Q: The target is a DUF2383 domain-containing protein from Gammaproteobacteria.

Target sequence: MSGVSHNAPPPMSVTASRFCNPACLPKHGFACCAARQEPLMTDSLTSLSDLLEISRDGVDFFEHASQSVDDKRLRALFSQLAKTKASLAENLSEAVTTKSGRKGKASGPVAEFQKTYASLSSGLHKADVAQIDQLEQTEDRLHSRFHELVMDRDQTFVVRVLAKQYLAKVDPLHREIRARKRSLS

Starting minibinder: MSLSEMIENYIEARAFHGRQAEKLKRMYENGAPRDDVRDAFQSLYSLYLAIQDLSKEMPEQYEEDLRA

Predicted structure:
């Protein structure tokens, strides 16, 4: 459950109101996975190259949002998210370059994230709860991809550590955004 | 994962850790914002702990390989 609704569903996961359930897997395993897996998620979204590009798009989005949203606290939280994503993108790019002979080319799933960030960028300045909900759903989907990276035995050790560091840094920020959203309601 | 792969991962992670430490040194020398330097220290320490965990696992993998 994690997160909320989105155009291309939640953290690999779910419809109720939890961080997917997956939050997704409390480890609930079966039902949660089955409920979410079939639609969109082909193999290409988990490509390291795709995640890197999505993270860079997130930097641009959160930098812009941190300067345009009307709420002072959300400005600070969005600025911290932009910094966290920028650090991840830099470190992943370095880790991929030094290790990788494998590069996937970005494709369709990246475009879905880009569309969502573009839609949110044009409307989020009013700190509207519905748009913050959509943002949370989008971030939950990305969060699930990085969680999969942490568990992926085909990834290098450095990549898995970077994913784990990213999740540890964004989790409290996401919780603070949810708390602020509730106080704006 | 084979022991050889684990040792290779360890070598790569140590090298990456060294490069991250060098970046932190440059951030400090260039007067980067205090919070950014502090975050860099925390990330470097977290990476060190992960490398330490990998180092502890390698002897266990060696013993497992002997049993195969």
């Amino acid at each position: 459950m994690s997160g909320v609704s989105h155009n291309a569903p939640p953290p690999m996961s779910v419809t109720a109101s939890r961080f997917c359930n997956p939050a997704c897997l409390p480890k609930h395993g079966f039902a949660c996975c089955a409920a979410r897996q079939e639609p969109l998620m082909t193999d290409s979204l988990t490509s390291l190259s795709d995640l890197l590009e999505i993270s860079r798009d997130g930097v641009d989005f959160f930098e812009h949002a941190s300067q345009s949203v009307d709420d002072k606290r959300l400005r600070a939280l969005f600025s911290q998210l932009a910094k966290t994503k920028a650090s991840l993108a830099e470190n992943l790019s370095e880790a991929v370059t030094t290790k990788s002979g494998r590069k996937g080319k970005a494709s369709g799933p990246v475009a879905e994230f880009q569309k969502t960030y573009a839609s949110l960028s044009s409307g989020l300045h009013k700190a509207d709860v519905a748009q913050i909900d959509q943002l949370e759903q989008t971030e939950d989907r990305l969060h699930s991809r990085f969680h999969e990276l942490v568990m992926d035995r085909d990834q290098t050790f450095v990549v898995r550590v970077l994913a784990k560091q990213y999740l540890a840094k964004v989790d409290p920020l996401h919780r603070e955004i949810r708390a602020r959203k509730r106080s704006l309601s | 994962m084979s022991l050889s792969e684990m040792i290779e991962n360890y070598i790569e992670a140590r090298a990456f850790h060294g490069r991250q430490a060098e970046k932190l040194k440059r951030m400090y020398e260039n007067g980067a914002p205090r919070d950014d330097v502090r975050d860099a220290f925390q990330s470097l320490y977290s990476l060190y702990l992960a490398i330490q965990d990998l180092s502890k696992e390698m002897p266990e993998q060696y013993e497992e390989d002997l049993r195969a």

A: All structures and outcomes here are model predictions rather than experimental measurements.

Q: The first variant swaps the binder's M to E at position 1, E to T at 12, R to A at 19 and A to V at 50. How does it fare?

A: It is a large predicted loss, with no reliable pose. In the starting design, R19 forms a salt bridge with target E94, which alanine cannot do, and A50 rests against target F157 and V161, where branched valine may fit poorly. No single swap can be blamed.

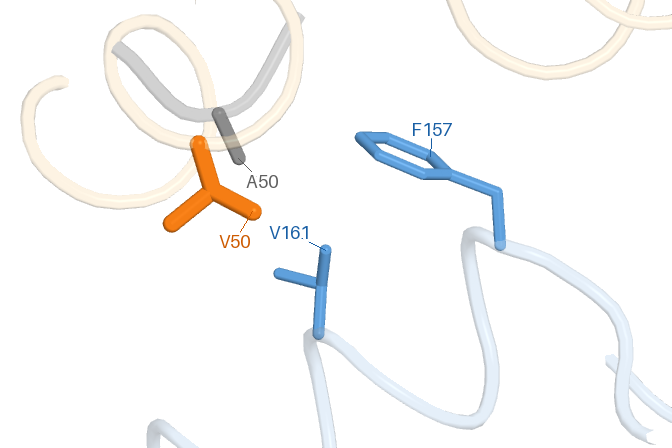
A to V at position 50, overlaid on the earlier pose near F157 and V161, with the old side chain gray, the new one orange and target residues blue. Only one of the repeated predictions is pictured each time, with dashes for its possible hydrogen bonds; a bond that most other predictions lack is treated as absent in the text.

Q: What about N to H at 9, Y to F at 10, S to D at 43 and I to S at 51?

A: Predicted affinity increases, making this the current lead. On helix 2, S43 hydrogen-bonded to target K169; negatively charged D43 makes that a salt bridge and hydrogen-bonds to target S87 and Q165. H9 adds target T156 to its F157 contact, and S51 meets target V161. The pose shifts, giving up salt bridges to target E90 and K83. The new charge pair plausibly helps, but its share is unknown.

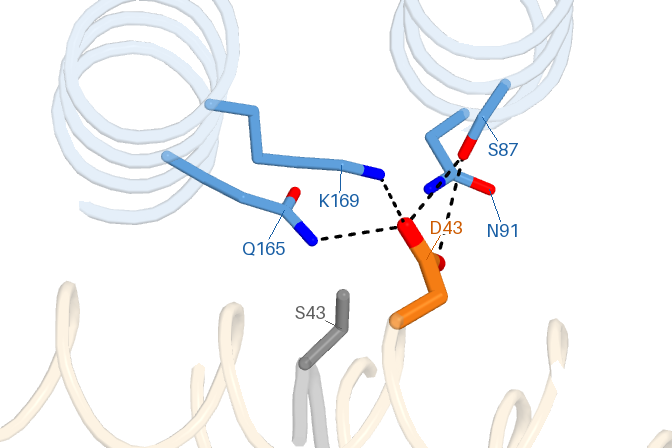
S to D at position 43, with target S87, N91, Q165 and K169.

Q: And E to R at 12, L to S at 47, A to I at 50 and S to V at 55?

A: This is far inferior by the score, and the binder finds no dependable placement. In the lead, L47 and A50 both lie against target Q165. Shrinking one while enlarging the other may spoil that fit.

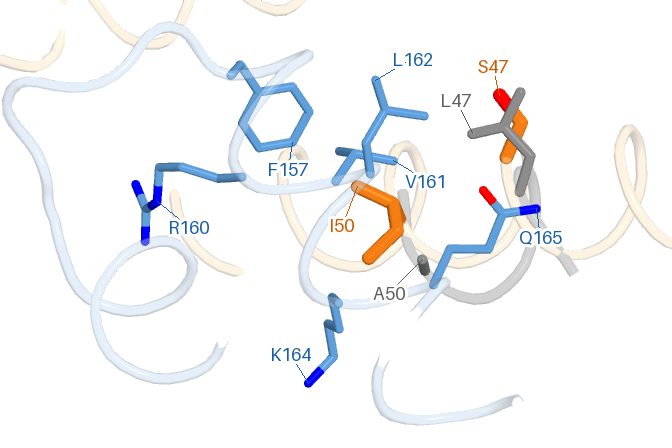
A to I at 50 and L to S at 47, overlaid on the earlier pose near target V161, K164 and Q165.

Q: What comes of R to L at 14, R to A at 34 and A to Y at 50?

A: A predicted gain, and all three swaps carry forward. Where alanine touched target K164 and Q165, the broad tyrosine ring also covers V161. Binder D53 and E57 gain salt bridges to target K164 and R153, while R19 loses its bridge to E94. Positions 14 and 34 make no lasting target contact, so Y50 is the likeliest contributor, though it is not tested alone.

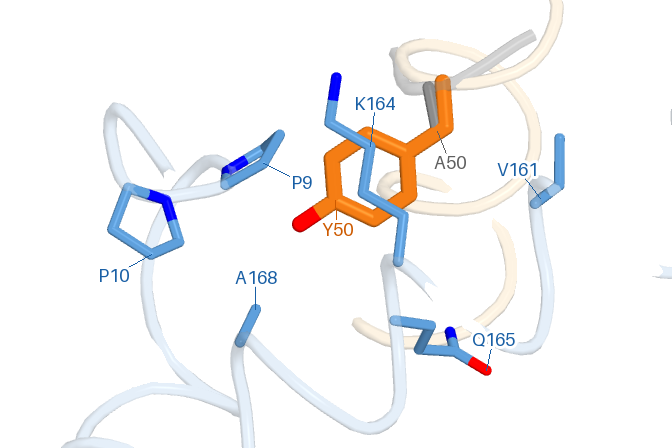
A to Y at position 50 near target V161, K164, Q165 and A168, with the old binder overlaid on the new pose.

Q: How about F to Y at 16, Y to N at 45 and E to G at 60?

A: Predicted affinity decreases sharply, and no trustworthy pose emerges. F16, on helix 1, nestles against target N91, V158 and L162. A hydroxyl may be unwelcome in that largely greasy spot, and glycine could also loosen helix 2.

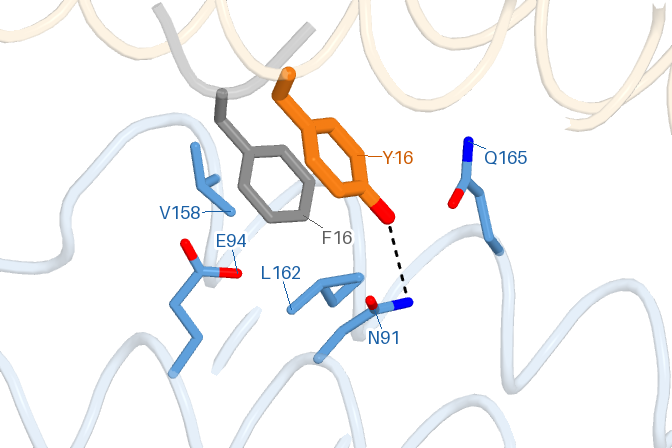
F to Y at position 16, with target N91, E94, V158 and L162.

Q: Suppose H goes back to N at 9 and F back to Y at 10, with S to A at 55?

A: The result is a large predicted loss. N9 still touches target T156 and F157, but Y10 lacks the F157 contact that F10 has in the current lead. The pose moves, and binder D53 loses its bridge to target K164. This suggests that the plain phenyl ring suits position 10 better.

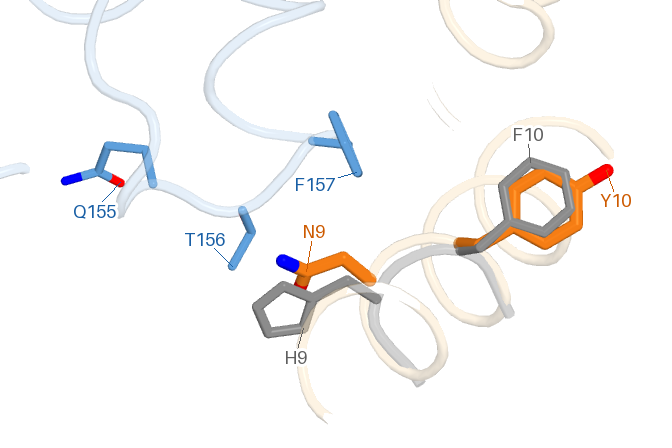
H to N at 9 and F to Y at 10 near target Q155, T156 and F157, with the old binder overlaid on the new pose.

Q: What happens with L to P at 47, Y to R at 50 and E to P at 60?

A: By the score it is far inferior, with no credible pose. L47 and Y50 both cover target V161 and Q165. Prolines probably disrupt helix 2, and arginine brings positive charge close to target K164.

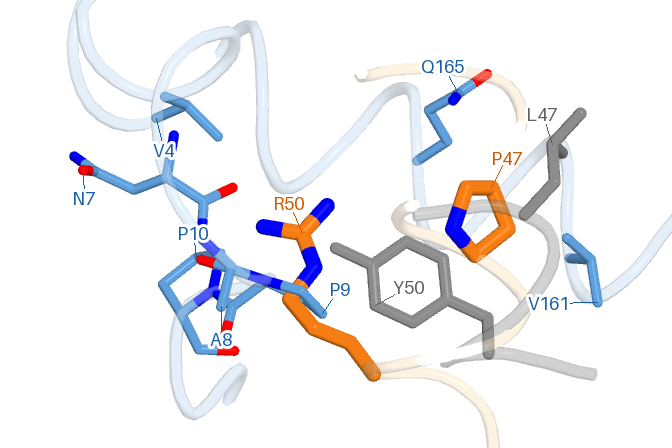
Y to R at 50 and L to P at 47, overlaid on the earlier pose near target V161 and Q165.

Q: And Q to Y at 20 with L to V at 54?

A: Predicted affinity decreases steeply. Q20 grazed target N91 and E94, and Y20 grazes only N91. V54 keeps leucine's contacts with target F157 and R160 and adds V161. Valine favors helices less than leucine does, but the contacts do not explain so large a drop.

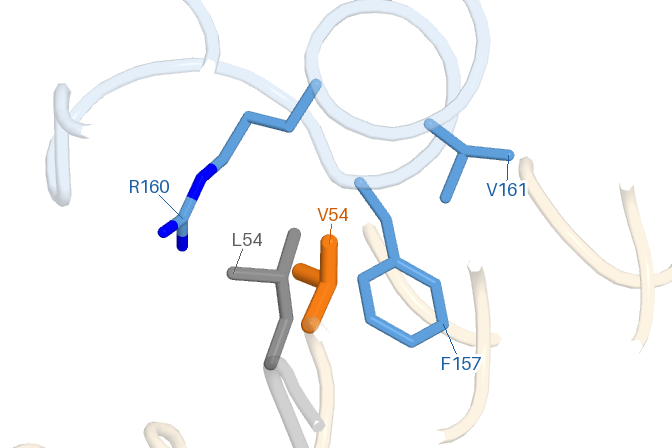
L to V at position 54, with target F157, R160 and V161.

Q: Where do F to Y at 10, Q to Y at 42 and S to E at 55 lead?

A: To a large predicted loss and no settled pose. Q42 had no stable target contact, while F10 leaned on target F157 and S55 just brushed it. Added polarity beside that ring may be costly.

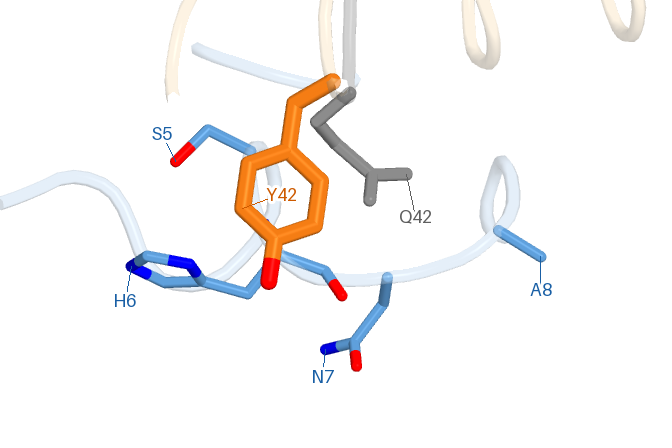
Q to Y at position 42, overlaid on the earlier pose near target S5, H6, N7 and A8.

Q: What of A to D at 13, L to I at 47, Y to R at 50 and E to Y at 57?

A: This variant is far inferior by the score and cannot be placed reliably. Tyrosine cannot replace E57's salt bridges to target R153 and R160, D13 puts charge near hydrophobic target F157 and V158, and the ring at 50 is gone. Any of these could matter.

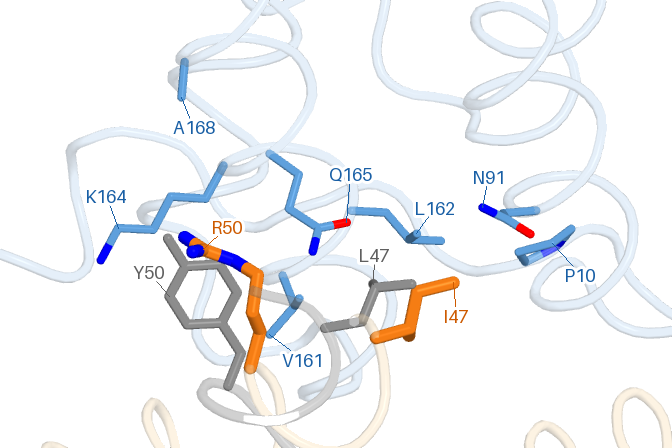
Y to R at 50 and L to I at 47, with target V161, L162, K164 and Q165.

Q: How do Q to R at 20 and Y to L at 50 do together?

A: They bring a large predicted loss. R20 makes salt bridges to target E90 and E94 and a hydrogen bond to N91, where glutamine made only glancing contact. But L50 misses target V161, and binder D53 loses its bridge to K164. The new charge pairs apparently cannot make up for losing tyrosine.

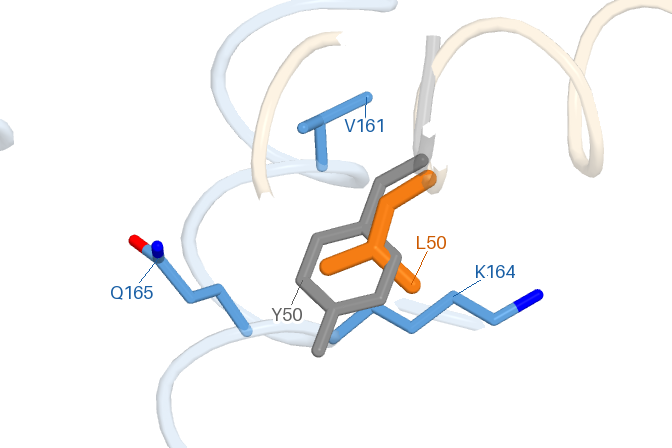
Y to L at position 50 near target V161, K164 and Q165, with the old binder overlaid on the new pose.

Q: And M to I at 1 with R to Q at 19?

A: Predicted affinity decreases greatly. At the binder's tip, I1 still touches target D154 but lacks M1's backbone hydrogen bond to it. Neutral Q19 loses arginine's faint contact with target E94, and the pose shifts. These small changes explain the drop only in part.

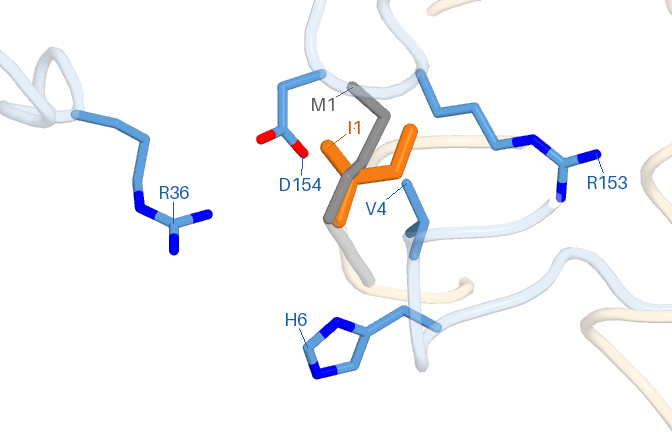
M to I at position 1 near target R153 and D154, with the old binder overlaid on the new pose.

Q: What about L to F at both 47 and 54?

A: It is inferior by the score, though less drastically. F47 keeps target V161 but trades Q165 for V158. F54 adds target V150 and V161 to leucine's F157 and R160, and binder R19 regains its bridge to E94. More contact need not mean better fit; the rings may be too bulky.

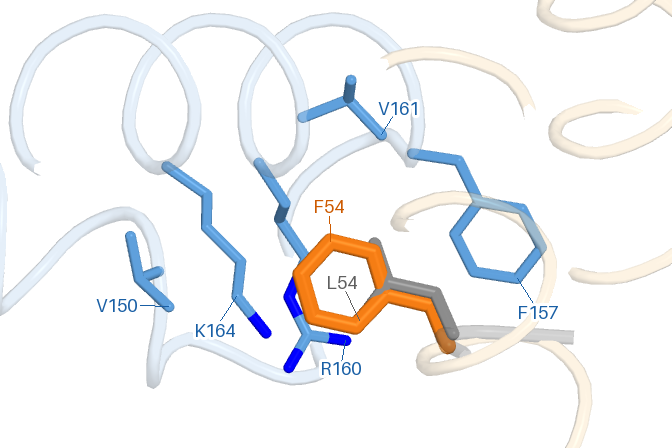
L to F at position 54, with target V150, F157, R160, V161 and K164.

Q: How do E to P at 12, F to L at 16, Q to E at 42 and E to G at 60 turn out?

A: As a large predicted loss, without a convincing pose. Leucine may underfill F16's place against target V158 and L162, while proline and glycine could weaken both helices.

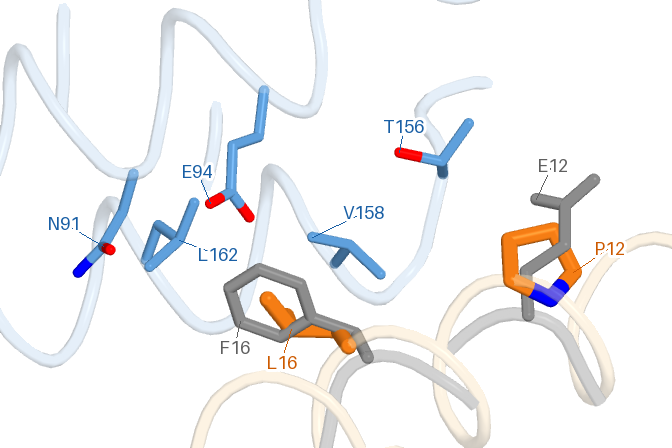
F to L at 16 and E to P at 12, overlaid on the earlier pose near target T156, V158 and L162.

Q: And H to L at 17 with Y to M at 48?

A: Predicted affinity increases, and this becomes the current lead. Neither position holds a target contact before or after. The pose shifts and binder R19 again pairs with target E94, so the effect may be indirect, perhaps through how the binder's helices pack.

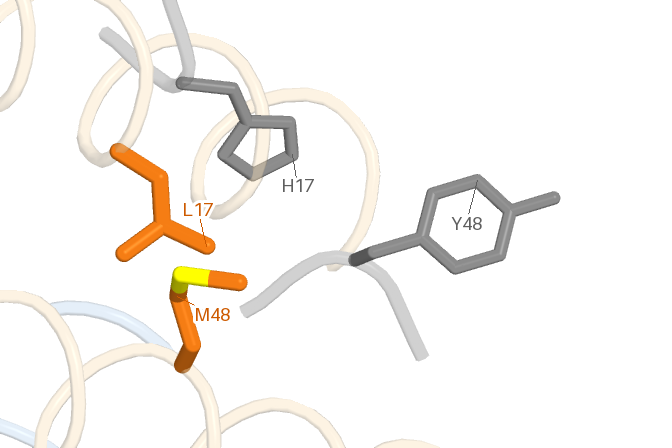
H to L at 17 and Y to M at 48, with no target residue near enough to draw.

Q: Which design is best overall?

A: That last variant, which is far superior to the start by the score and has a confidently predicted interface.

Final sequence: MSLSEMIEHFIEALAFLGRQAEKLKRMYENGAPADDVRDAFQDLYSLMLYSQDLSKEMPEQYEEDLRA

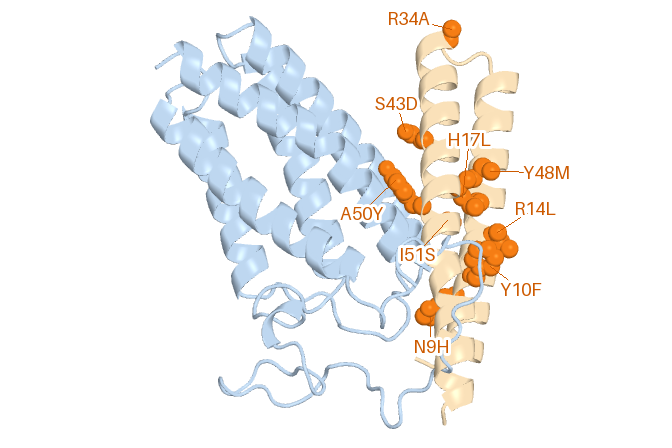
The final complex, with the target pale blue, the binder pale orange and side chains that differ from the start as orange spheres.

Q: What does this target want from a binder?

A: The predictions favor a hydrophobic center: binder F10 against target F157, with H9 alongside; F16 against V158 and L162; leucines at 47 and 54 around V161; and Y50 across V161, K164 and Q165.

Around it, they favor matched charges. Binder D43, D53 and E57 meet target K169, K164 and the R153/R160 pair, while binder R19 and K23 face the acidic patch of target E90 and E94. Binder Q20 and S46 supply hydrogen bonds.

They disfavor variants that add a hydroxyl at 10 or 16, replace Y50, reshape the leucines at 47 and 54, or put proline or glycine in the helices. Since the swaps always come in groups, each of these preferences is an inference.